# A minibinder against a winged helix-turn-helix protein

Our target is a winged helix-turn-helix domain-containing protein from an unclassified Anaeromyxobacter, possibly a single domain of it: MSTFARRLSLWKLLATSTEPLSLADLARRCGVSKNTAQRDLDALSAAGVGVVEERRGQRLYFSLAPGEWAPSAGHRSAARSERRR

We start from this 82-residue minibinder: QQQPLSPPEILAEFARQVALDYEEFEQHYREFAKEMPGSPDSLEQIREYHRTLTRIFMSAVREDRREAKRQLAEAAAGQQQQ

The site centers on a target helix carrying T3, F4, R7, L8 and W11, alongside the stretch from A43 to V49 and a loop around W69. The binder lays its second helix across this surface. Every structure and binding effect we discuss is predicted by computation, and none is measured in a laboratory.

Each candidate makes one change to the baseline, the best binder so far, and replaces it only by coming out ahead.

## The second helix over F4 and W11

We begin with L53G, at a leucine resting on the target's W11. The prediction is essentially unchanged. Glycine only grazes target F4, but the binder shifts, bringing its Y29 to target L8 and its S59 to target R7. These contacts may offset the missing side chain.

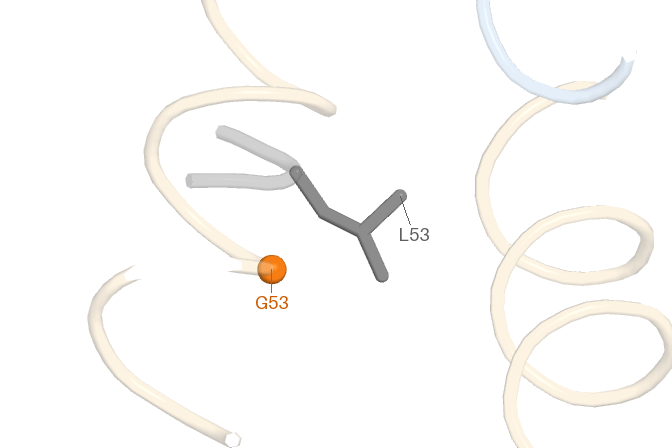
L53G, with the old residue in gray and the new in orange; target residues, blue in other close-ups, are too distant to appear. In every panel, a dashed line is a polar contact in that particular model; only those that persist from model to model count as bonds in the text.

L53Y swaps that same W11-facing leucine for an aromatic ring. This candidate comes out level. In a shifted pose, tyrosine lies against target F4 and L8, apparently trading one hydrophobic patch for another.

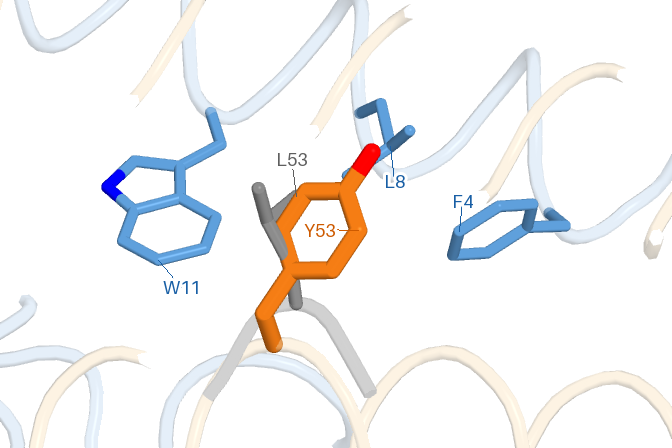
L53Y with target F4, L8 and W11.

Next door, T52S removes a methyl group from a threonine touching target W11. The result is a predicted loss. Serine hydrogen-bonds to the backbone of target A47 but leaves W11, suggesting that the nonpolar contact is worth more.

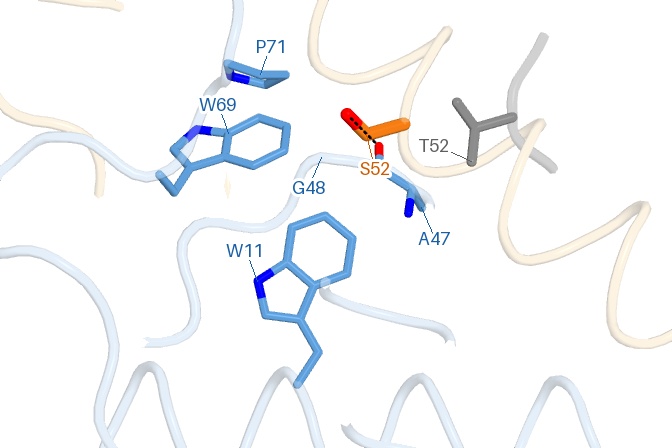
T52S among target residues including W11 and A47.

F57Y adds a hydroxyl to a ring that meets target F4. We see neither a predicted gain nor a loss. The ring stays on F4, and binder T52 picks up target P71; the hydroxyl seems merely tolerated.

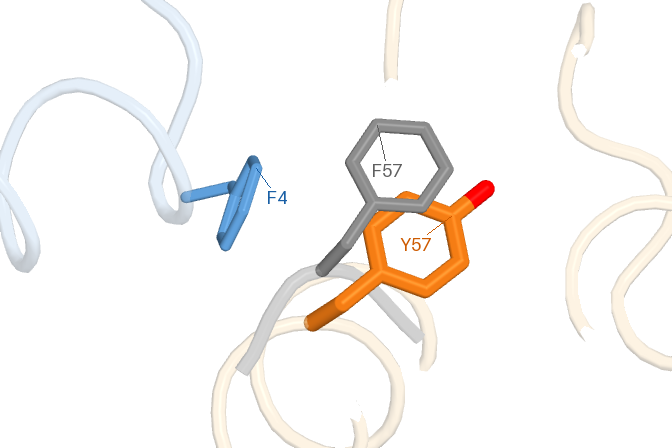
F57Y beside target F4.

## The two ends, at T3 and W69

D64Y replaces an aspartate that hydrogen-bonds to target T3. It is predicted to stabilize the complex greatly, and becomes the baseline. Tyrosine bonds to both the side chain and backbone of T3 and presses against it. The binder also repositions: its D21 engages target F4 and its Y49 reaches P71, while its L53 leaves W11. A large ring tipped with a hydroxyl plausibly suits threonine's partly polar, partly nonpolar surface.

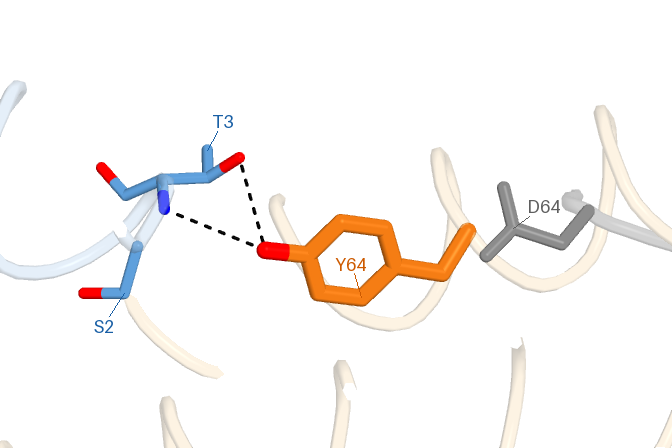
D64Y with target S2 and T3.

At the helix's other end, Y49F strips the hydroxyl from a tyrosine touching target W11, W69 and P71. It comes out behind in the prediction. Phenylalanine retains only W11, and as the pose moves, binder D21 loses its bond to the target's F4 backbone. The hydroxyl may help seat the ring.

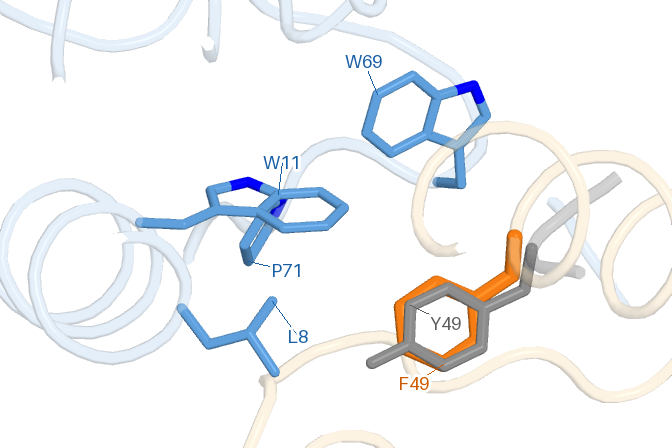
Y49F with target L8, W11, W69 and P71.

E63D shortens a glutamate that forms a salt bridge with target R7. This is a predicted gain, and we carry it forward. Aspartate makes the same bridge, so the contacts offer no explanation; perhaps a shorter side chain gives up less freedom when it pairs.

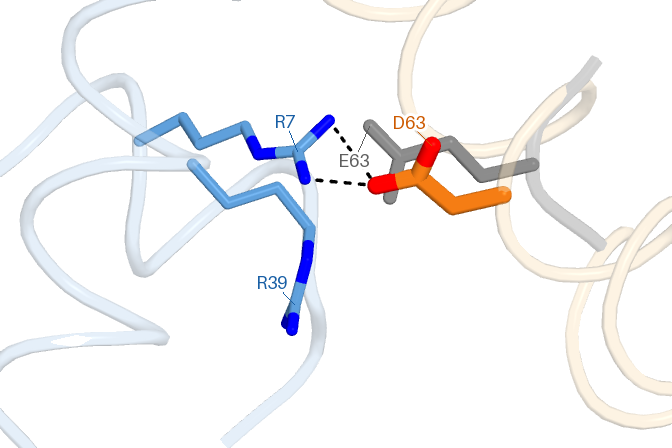
E63D with target R7 and R39.

T52V exchanges the hydroxyl for a methyl on the threonine beside target W11. The prediction hardly moves, so threonine stays. Valine preserves the W11 contact. Taken with serine, this suggests that the branched shape matters more than the hydroxyl.

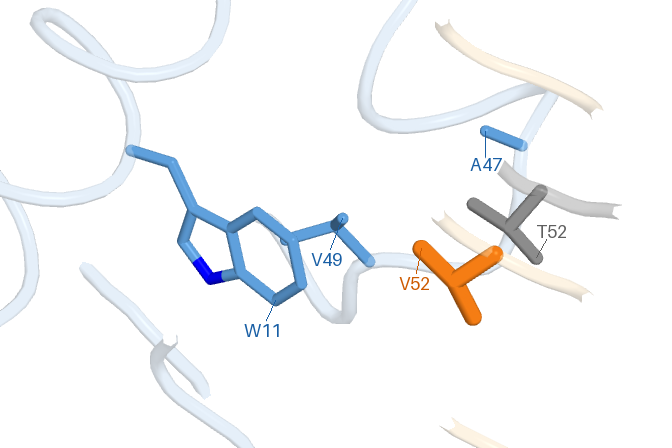
T52V with target W11, A47 and V49.

Y64N puts a small amide in place of the tyrosine holding target T3. It is predicted to destabilize the complex. Asparagine still hydrogen-bonds to T3 but lacks the backbone bond and the packing, which probably require tyrosine's reach and surface.

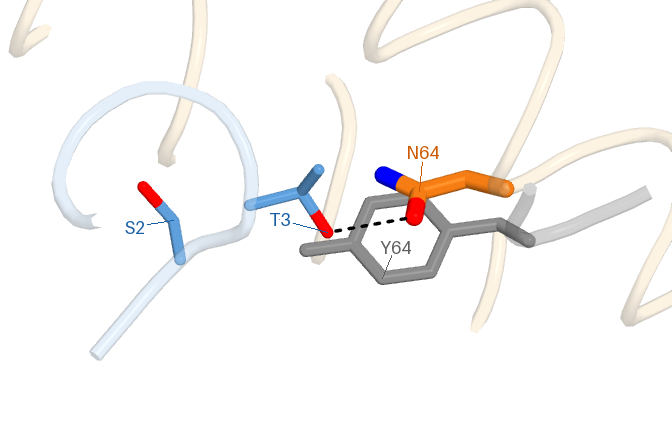
Y64N near target S2 and T3.

On the binder's first helix, E35P replaces a glutamate that just brushes target A70, P71 and S72. The candidate falls behind in the prediction. Proline finds no lasting contact, the pose shifts, and binder E24 loses its bond to target S2. Lacking a backbone amide hydrogen, proline may distort the helix.

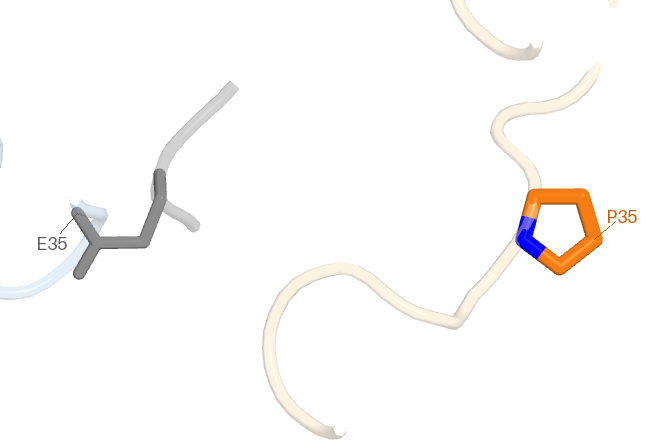
E35P, with no target residue near enough to draw.

We return to Y49F, now on the baseline containing D63, where the tyrosine touches target W11 and W69. The predicted loss is large. Phenylalanine keeps both partners, so its contacts do not account for this. Both tests point to a role for the hydroxyl, though we see no hydrogen bond from it to the target.

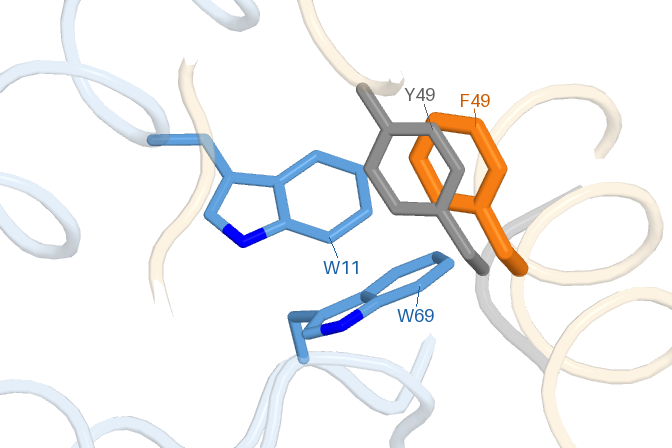
Y49F with target W11 and W69.

## Around F4, L8 and their neighbors

L53M changes a leucine that by now sits against target F4. It comes out ahead in the prediction and joins the baseline. Methionine itself only skims target F4 and L8, but the binder resettles. Its E48 meets target W69, its I56 meets R7, and its R55 meets V49 while releasing the A47 backbone. The flexible chain may help indirectly, by letting its neighbors fit.

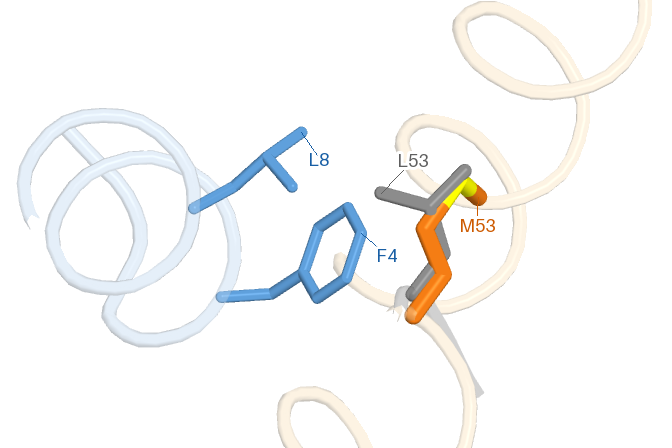
L53M with target F4 and L8.

Y64D restores the original aspartate where tyrosine covers and hydrogen-bonds to target T3. We get a predicted loss. Only the side-chain bond to T3 survives, and in the altered pose binder D21 lets go of target S2 and F4. Tyrosine therefore seems to help position the first helix too.

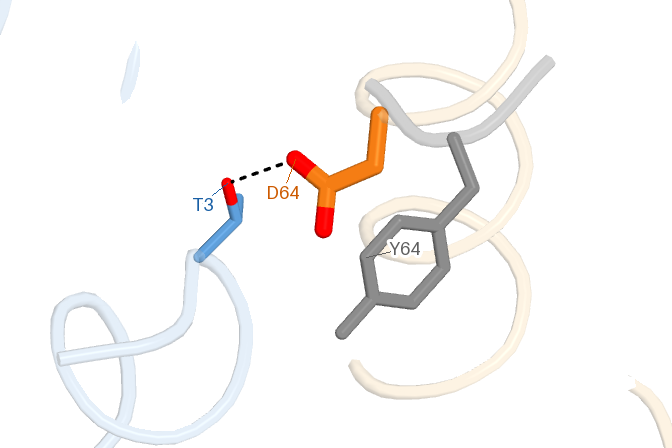
Y64D beside target T3.

I56L moves the branch point of an isoleucine surrounded by target F4, R7, L8, W11 and L44. The change is predicted to destabilize the complex sharply. The pose shifts, and leucine gives up L8 and W11 for target A43 and A47. The two side chains are similarly hydrophobic, so shape is the likely issue.

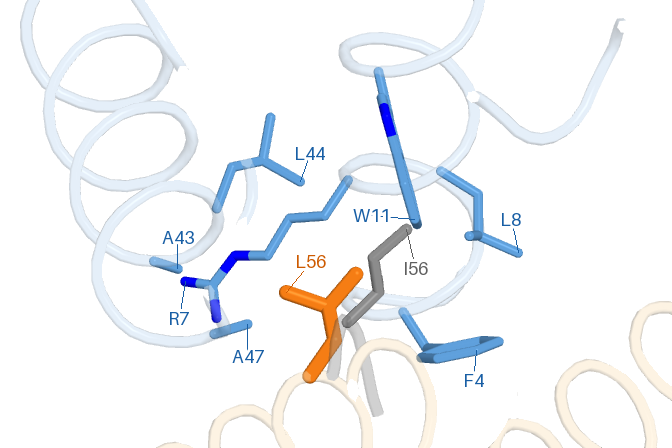
I56L among target F4, R7, L8, W11, A43, L44 and A47.

R55S trims an arginine that lies along target G48 and V49 and bonds to the G48 backbone. This candidate comes out behind in the prediction. Serine touches only target A47, and binder S59 loses A43. Serine is presumably too short to reach the loop.

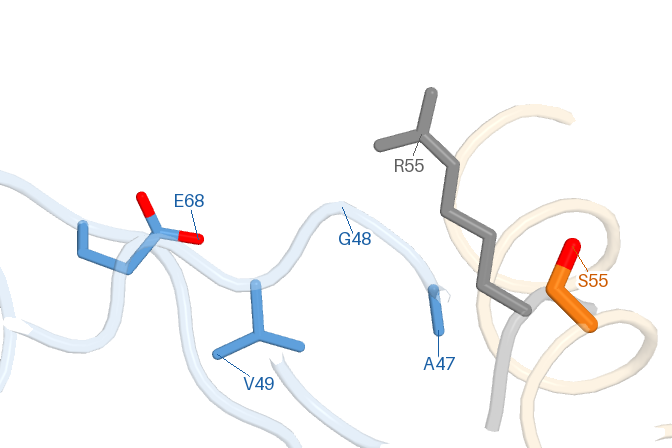
R55S with target A47, G48, V49 and E68.

I56D introduces a charge where isoleucine contacts target F4, R7, L8, W11 and L44. It falls far behind in the prediction. No reliable arrangement of the complex emerges, so we cannot describe new contacts. Burying a carboxylate in this mostly nonpolar pocket is probably too costly.

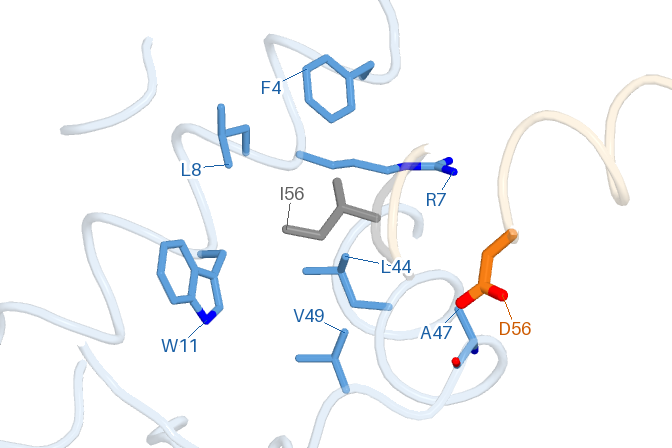
I56D laid onto the earlier pose, with target residues including F4, W11 and L44.

F25M replaces a first-helix phenylalanine that leans on target F4. The outcome is a large predicted loss. Methionine still reaches F4, but binder R55 loses target V49, binder I56 loses L8, and binder S59 loses its backbone bond to R7. The rigid ring may brace the second helix as well as meeting the target.

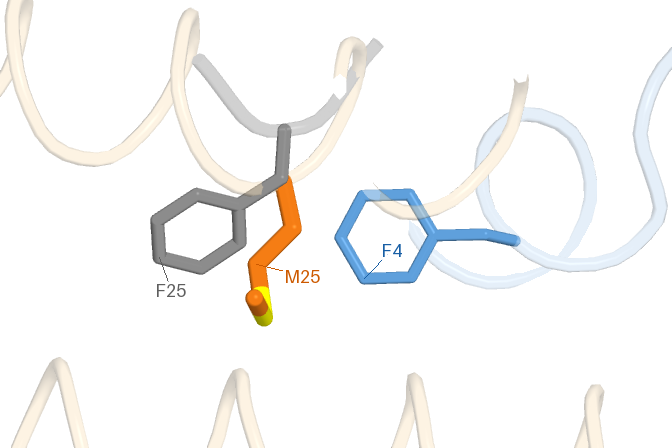
F25M beside target F4.

F57M makes the same swap on the second helix, at another ring against target F4. It too is predicted to destabilize the complex. The F4 contact persists, but the binder moves, separating its E24 from F4, its E48 from target W69 and its R55 from target V49. Since tyrosine is tolerated here, an aromatic ring appears to be what counts.

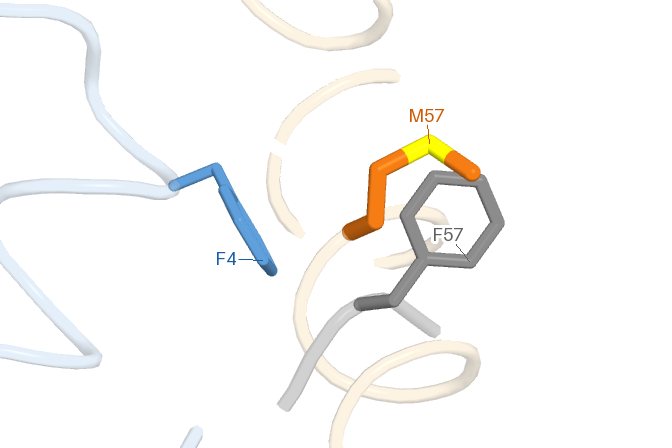
F57M beside target F4.

## The whole interface

The best design carries L53M/E63D/D64Y and comes out far ahead of the start, with a confidently predicted interface: QQQPLSPPEILAEFARQVALDYEEFEQHYREFAKEMPGSPDSLEQIREYHRTMTRIFMSAVRDYRREAKRQLAEAAAGQQQQ

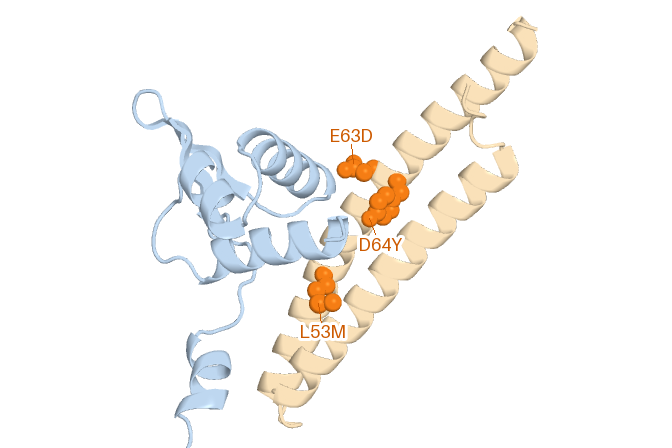
The final complex, with the target pale blue, the binder pale orange and side chains that differ from the start as orange spheres.

So what does this target want? The predictions favor a closely fitted hydrophobic center. Binder I56 fills the pocket among target F4, L8, W11 and L44, while aromatic rings at binder positions 25 and 57 meet F4. Against target W11, they favor tyrosine at binder position 49 and a branched threonine or valine at 52. Position 53 is more forgiving, with methionine giving the only predicted gain there.

Around that center, they favor binder Y64 on target T3, a short acidic D63 paired with target R7, and a long R55 reaching the target's G48 backbone. The changes to avoid, by these predictions, are charge or altered branching at 56, methionine for the rings at 25 and 57, and loss of the hydroxyl at 49. The same goes for serine at 52 or 55, small polar side chains at 64, and proline at 35.